# Fitting a minibinder to an NmrA-like protein

The target, an NmrA-like family protein from Actinomycetes: MLAKDAETHPLAKPHLDVEQALTAAPVRSTLLRPGAFAGNALAWSWSVKADAPVSLPYPGAYNDPVHEADLAEAAAAVLTDPAALGGRAYTLTGPESITCAGQLDIISRATGQDIAIRNVTPEEWKAEVADYMPGLVADALLDWQRTNDGVPTEITTDLDRLIGRPGRTFAAWAQEHAAAFKP

The starting 68-residue binder: SRREDRMSALKGLLESLSFSLGLDEEEAKEVIEEFAELMEEILDNDFSREEIAEKLLNFIEEVYARYF

Here is the predicted structure of the unmutated complex.
């Protein structure tokens, strides 16, 4: 299992339970297990656009941001060639294990903006997102970050296998989405 | 069946997307239903791999735009 076990997130638990049952039977199903989406960094765009510090409960938590275009290509490959590519589980990571602070540094370079980080407690962060994020989802995100705090995630080659090339970097994603972070 | 296997293969992607966006149950259900419609279109037509990838990326980007 990559840097994250999904055992604490309510939505991820049913997904993991289904995968565990399928693994116990003869392999007949294709399962895509993406890691952290590169687009999750858009959650920081509001603070960056406002020239306000980004609140991070775990600045040192590692992610393996996978580019959404690569995920789409991987899904298309499996859908169009199930005989060659089906019948197994794939763990889809981006090419780099990067901390939350590291991702913001990459965005800072892509946009030319200085981005300040406000290191908050998990409780403070949860209060800040409470208006739009269910508490159980917030708790699961915090547990995931805590588990990966200071612990580089494992990078797999499964994405590369499905798309026939190395995955796009988070730096490429940040360049492509720089406008989302600018006023 | 082949259709069921292909739908199941992408369930994990969809669940990960909903989690990443912090969607509540009703929002996640809406996204799942929209995805199912897209998958029916893909499976009932003879789109190229490139066209399927474009459709899937457009779907992901539209969901991100709705919630970010």

The binder's first helix lies across the target's Thr30, Leu32, Pro34 and Phe37. Its third follows a target helix from Glu68 to Thr80, and its tail reaches target Leu42 and Ala43.

Every structure here is computed, and every binding verdict comes from those models rather than from measurement. Each mutant is built on and compared with the working design, the best so far. Edited residues are the binder's, and the residues they touch are the target's.

## The third helix and tail

Q: Ser8 grazes Thr30, Asp24 grazes Pro134, Ala53 meets Glu73, and Leu57 lies against Glu68 and Ala69. How does S8K+D24E+A53L+L57R affect predicted binding strength?

A: It falls sharply. No reliable pose emerges, so contacts cannot explain the loss.

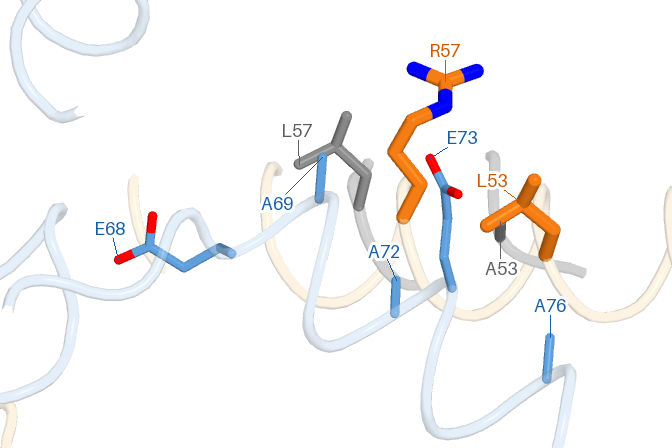
A53L and L57R near target Glu68, Ala69 and Glu73, with old side chains gray, new ones orange and target residues blue. The close-ups each come from a single predicted structure, whose polar contacts are dashed; only those that persist from model to model count as bonds in the text.

Q: Gly12 skims Leu32, Leu57 and Ile60 contact Glu68, and Phe68 rests on Leu42 and Ala43. True or false: G12S+L57H+I60M+F68M weakens predicted binding.

A: False, it strengthens, and this becomes the working design. Ser12 hydrogen-bonds to Leu32's backbone, His57 keeps leucine's contacts, Met60 adds Ala72, and Met68 adds Asn40 and a backbone hydrogen bond to Trp46. Flexible methionines may fit better, though no edit is isolated.

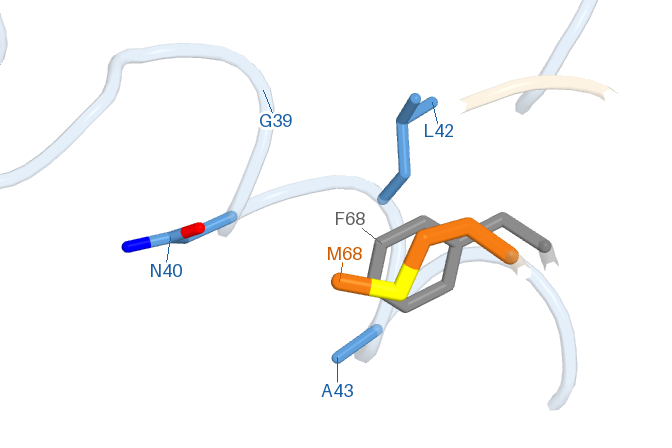
F68M beside target Asn40, Leu42 and Ala43.

## The first helix and its strand contacts

Q: Asp5 forms a salt bridge with Arg28, and Ser8 hydrogen-bonds to Thr30's backbone. Is D5R+S8G predicted to be better, worse or equivalent?

A: Equivalent. Both interactions vanish, while binder Leu13 gains Pro34 and Phe37. These polar links seem dispensable.

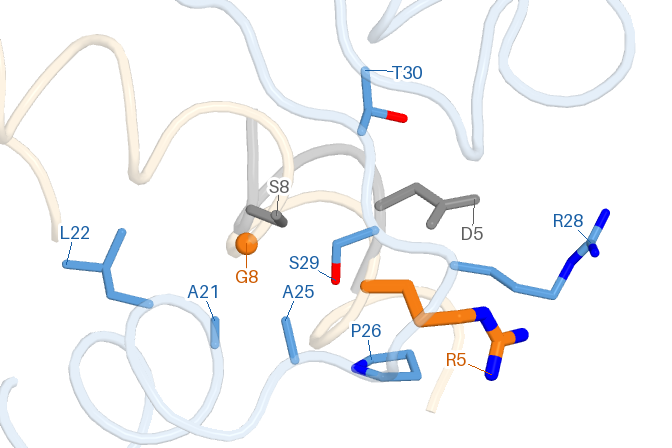
D5R and S8G near target Arg28 and Thr30.

Q: Ala9 sits against Thr30 and Leu32, Ser16 and Leu17 touch Phe37, and Gly22 brushes Pro134. Does A9F+S16K+L17I+G22L leave predicted binding intact?

A: No, it impairs it. The binder shifts, with Phe9 reaching Val78 and Tyr90, and Leu22 reaching Tyr132. Lys16 and Ile17 keep Phe37. The added bulk may dislodge the helix.

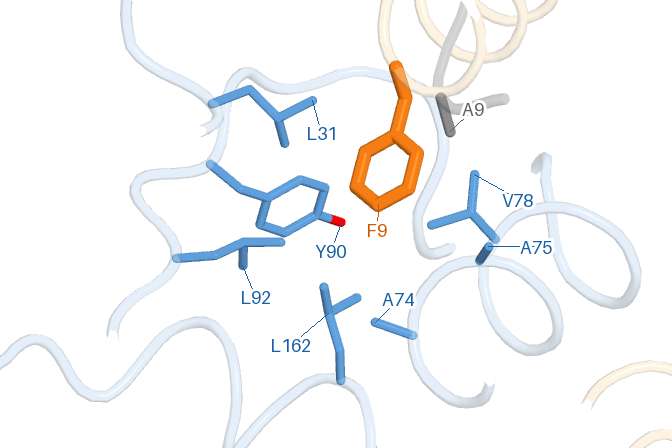
A9F near target Leu31, Val78 and Tyr90, with the old binder overlaid on the new pose.

Q: Ser12 bonds to Leu32's backbone, while Arg49 covers Ala76 and Ala77 and hydrogen-bonds to Thr80. Does S12P+R49T make a better binder in the model?

A: No, it is about the same. Pro12 nestles against Leu31, Leu32 and Arg33. Thr49 retains Ala76 and the Thr80 bond, suggesting arginine's charge is optional.

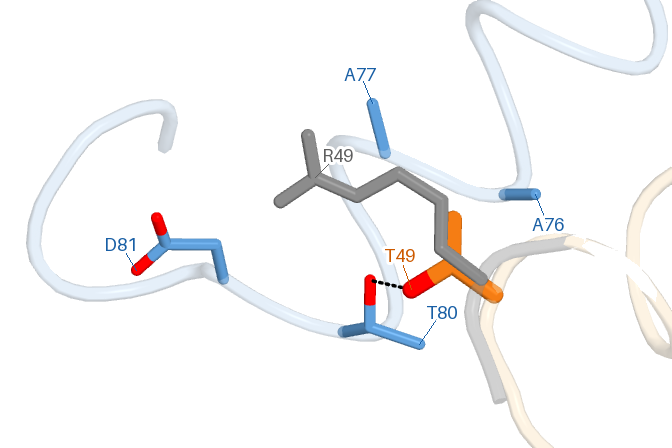
R49T beside target Ala76 and Thr80.

## Where both helices meet the target

Q: Asp5 pairs with Arg28, Ser12 bonds to Leu32, Arg49 bonds to Thr80, and Ala53 meets Glu73. What does D5N+S12V+R49H+A53M do to predicted binding strength?

A: It drops steeply. All three polar links disappear, although Met53 adds Ala76. Earlier mutants tolerated losing the first two, so suspicion falls on positions 49 and 53.

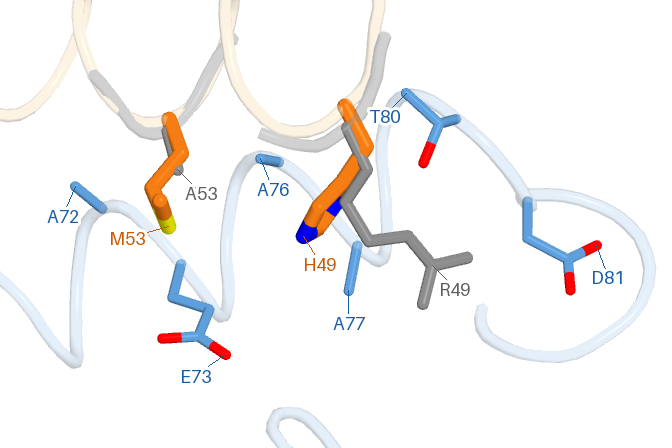
R49H and A53M near target Glu73, Ala76 and Thr80.

Q: Ser12 bonds to Leu32, Leu17 touches Phe37, Ile52 covers Ala76, and Glu61 hydrogen-bonds to His177. True or false: S12Q+L17F+I52D+E61A weakens predicted binding.

A: True, greatly. The pose moves and both bonds go, though Phe17 keeps Phe37. Asp52 hardly reaches Ala76, whose methyl group probably suits a nonpolar partner better.

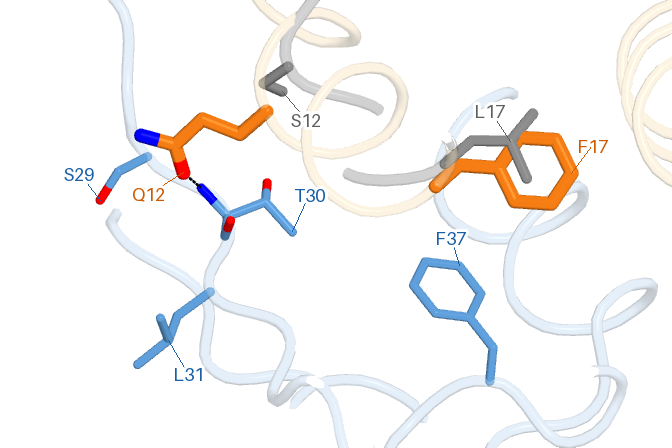
S12Q and L17F near target Thr30 and Phe37, with the old binder overlaid on the new pose.

Q: Ala9 contacts Thr30, Leu10 contacts Leu79, Leu13 skims Phe37, and Met60 spans Glu68 and Ala72. Is A9K+L10M+L13I+M60V predicted to be better, worse or equivalent?

A: Worse. In a shifted pose, Lys9 bonds to the backbone of Val27 and Arg28, and Ile13 meets Leu32 and Phe37. Met10 loses steady contact and Val60 loses Ala72. Position 9 may again be overcrowded.

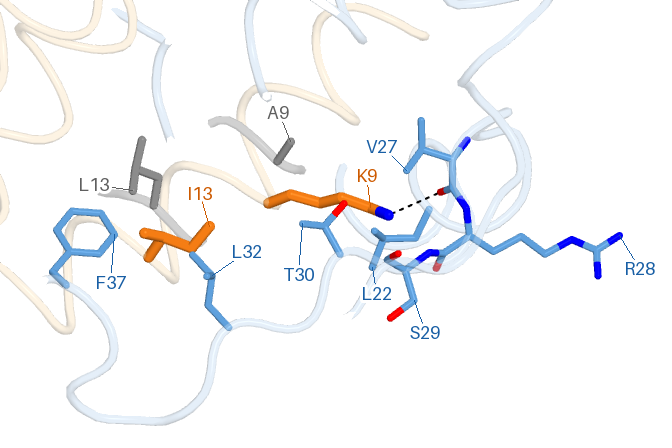
A9K and L13I near target Val27, Arg28 and Phe37, with the old binder overlaid on the new pose.

Q: Asp5 pairs with Arg28, Ala9 contacts Thr30, Arg49 bonds to Thr80, and Leu56 covers Ala72. Does D5E+A9P+R49H+L56E leave predicted binding intact?

A: No, it is badly impaired. Glu5 loses its partner, and His49 trades Thr80 for backbone bonds to Glu73 and Ala77. Pro9 may strain the helix, while Glu56 puts charge against nonpolar Ala72.

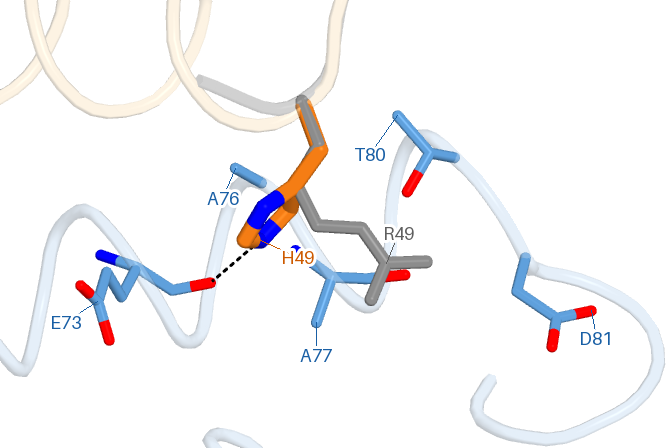
R49H near target Glu73, Ala77 and Thr80.

## Around target Phe37 and Ala72

Q: Glu4 has no steady partner, Arg6 touches Leu79, and Leu56 covers Ala72. Tyr64 lies against Phe37, Gly39 and Leu42 and hydrogen-bonds to Asn40. Does E4L+R6F+L56E+Y64Q make a better binder in the model?

A: No, a worse one. Phe6 keeps Leu79, but Gln64 abandons the ring's contacts for a hydrogen bond to Glu68. That lost packing, or Glu56's charge, could be responsible.

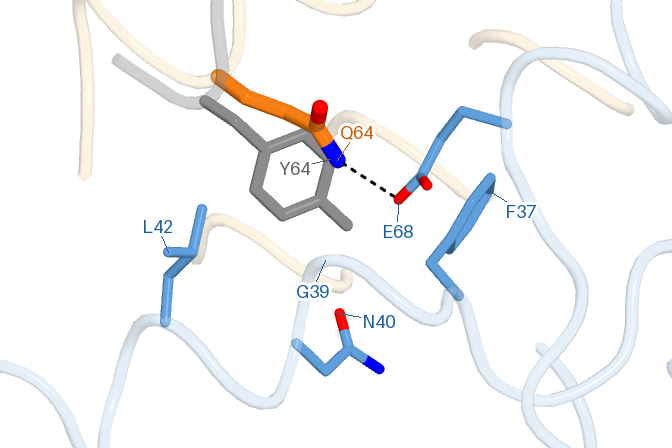
Y64Q near target Phe37, Leu42 and Glu68.

Q: Ala9 contacts Thr30, Leu17 and Ser20 touch Phe37, Ser20 also bonds to Asn40, and Ala53 meets Glu73. How does A9V+L17A+S20G+A53F affect predicted binding strength?

A: It decreases greatly. Val9 and Phe53 gain neighbors, but Gly20 loses the Asn40 bond, and Ala17 offers Phe37 less surface. Larger residues at 9 and 53 may disturb the fit.

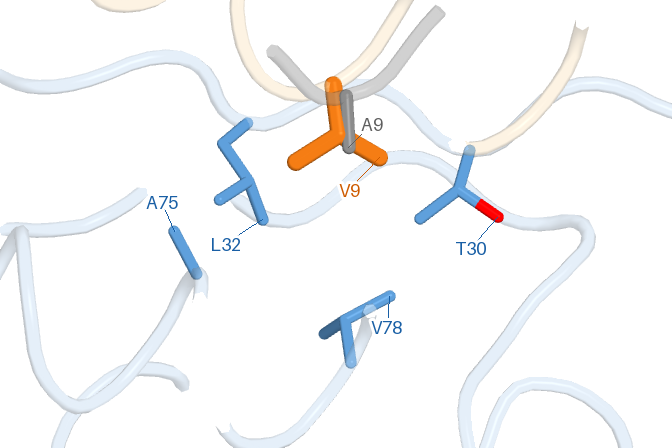
A9V beside target Thr30, Leu32 and Ala75.

Q: Glu4 lacks a steady partner, Arg49 bonds to Thr80, Ala53 meets Glu73, and Leu56 covers Ala72. True or false: E4T+R49E+A53S+L56K weakens predicted binding.

A: True, severely, and no trustworthy pose remains. Charged or polar replacements may suit this alanine-rich target helix poorly.

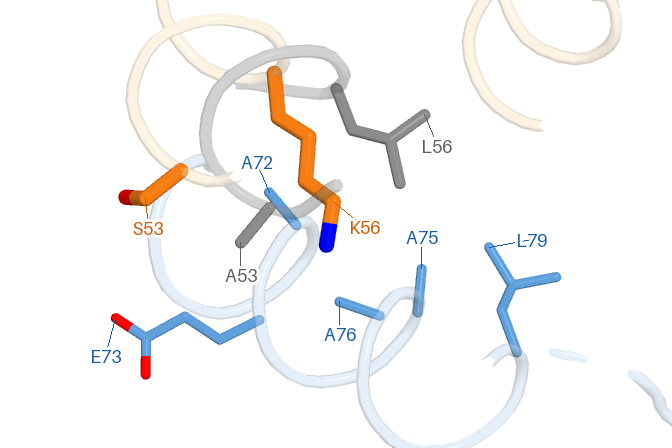
L56K and A53S near target Ala72 and Glu73, with the mutant overlaid on the earlier pose.

Q: Ala9 contacts Thr30 and Leu32, while Tyr64 lies against Phe37, Gly39 and Leu42 and bonds to Asn40. Is A9S+Y64F predicted to be better, worse or equivalent?

A: Better, and both edits join the working design. Ser9 makes only light contact. Phe64 gives up the Asn40 bond but keeps its packing and adds Glu68, so the hydroxyl appears unnecessary. Binder Arg6 regains a bond to Leu79's backbone.

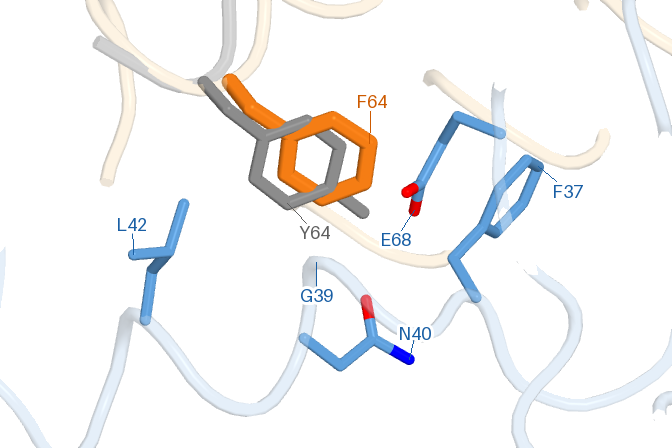
Y64F among target Phe37, Gly39, Leu42 and Glu68.

## From target Leu79 to Glu68

Q: Arg6 bonds to Leu79, Ser12 bonds to Leu32, His57 touches Glu68 and Ala69, and Met60 spans Glu68, Leu71 and Ala72. Does R6E+S12G+H57N+M60W leave predicted binding intact?

A: No, it suffers heavily. Glu6 and Gly12 lose those bonds, Asn57 holds only Ala69, and Trp60 only Glu68. The rigid ring may not fit where methionine does.

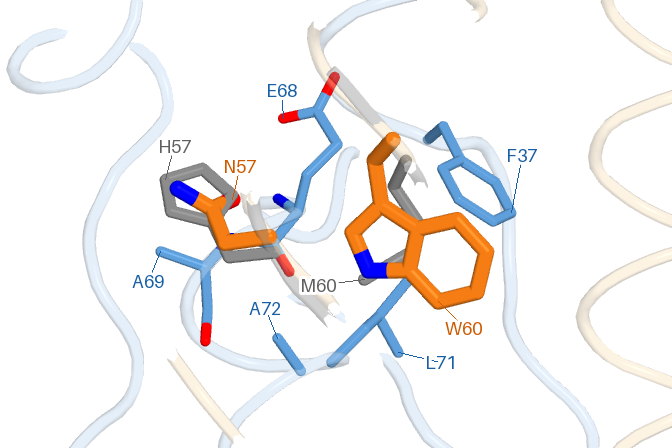
M60W and H57N near target Glu68, Ala69 and Ala72.

Q: Arg2 and Ser18 lack steady partners, Arg6 bonds to Leu79, and Leu13 touches Leu32, Pro34 and Phe37. Does R2E+R6K+L13I+S18M make a better binder in the model?

A: Yes, and it becomes the working design. Lys6 keeps the bond and adds packing against Leu79 and Pro82, perhaps explaining the gain. Glu2 grazes Pro82, Ile13 drops Phe37, and Met18 finds no steady partner.

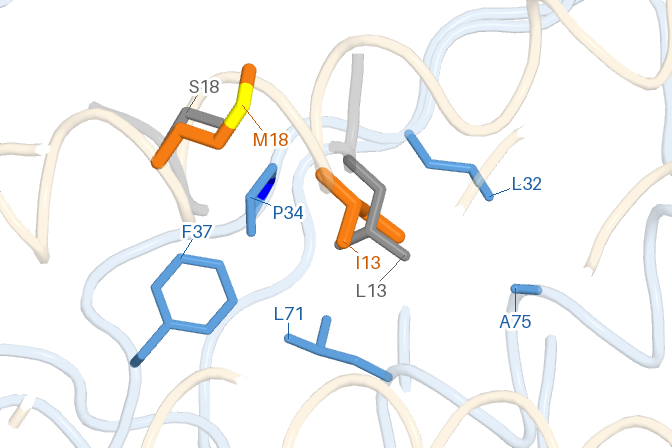
L13I and S18M, with target Leu32, Pro34 and Phe37.

Q: Ser16 touches Pro34 and Phe37, and Phe64 contacts Phe37, Gly39, Leu42 and Glu68. What does S16N+F64R do to predicted binding strength?

A: It barely changes. Asn16 keeps serine's contacts. Arg64 forms a salt bridge with Glu68 and bonds to Gly39's backbone, plausibly offsetting the lost ring.

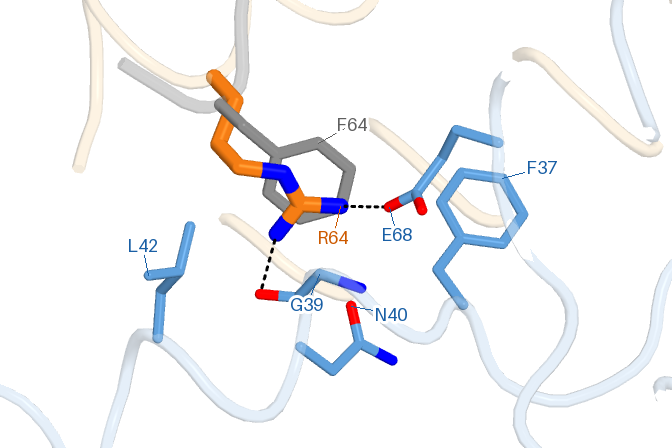
F64R near target Gly39 and Glu68.

Q: Arg49 covers Ala76 and Ala77 and bonds to Thr80, while Ile52 also covers Ala76. True or false: R49K+I52N weakens predicted binding.

A: True, by a wide margin. The binder shifts, Lys49 retains only Ala76, and Asn52 scarcely touches it. Losing the Thr80 bond, the nonpolar cover or both probably loosens this end.

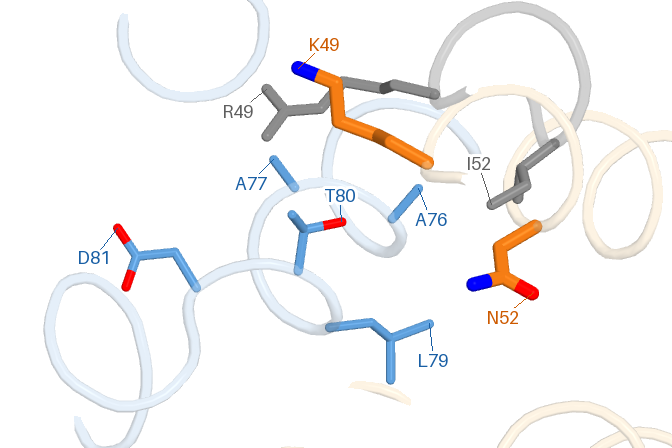
R49K and I52N beside target Ala76 and Thr80.

## The whole interface

The best design overall carries G12S+L57H+I60M+F68M, A9S+Y64F and R2E+R6K+L13I+S18M. It has a confidently modelled interface and is predicted to bind far better than the start.

Its sequence: SEREDKMSSLKSILESLMFSLGLDEEEAKEVIEEFAELMEEILDNDFSREEIAEKLHNFMEEVFARYM

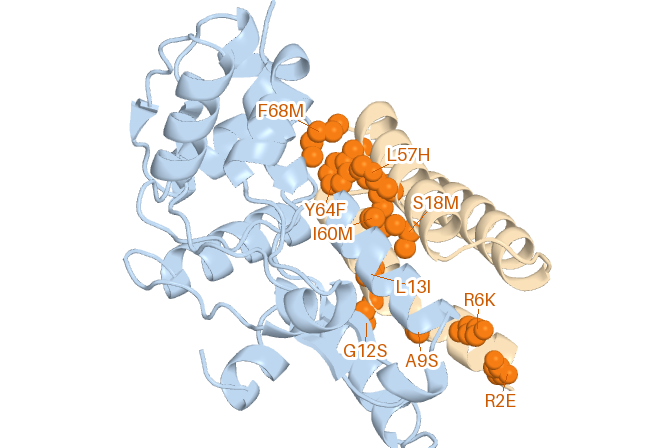
The final complex, with the target pale blue, the binder pale orange and changed side chains as orange spheres.

Because edits came in groups, preferences at single positions are inferences. On the binder's first helix, the predictions favor lysine at 6 to bond with target Leu79 and alanine or serine at 9. They also favor aliphatic residues at 10, 13 and 17, covering target Ala75, Leu79, Leu32, Pro34 and Phe37.

On the third helix, they favor arginine or threonine at 49 for target Thr80, with Ile52, Ala53 and Leu56 against the target's alanine-rich helix. Binder Met60 and Met68 supply flexible packing, and position 64 takes phenylalanine or an arginine paired with target Glu68.

The predictions argue against anything larger than serine at 9, polar or charged residues at 52 and 56, replacing Ala53, and valine or tryptophan at 60.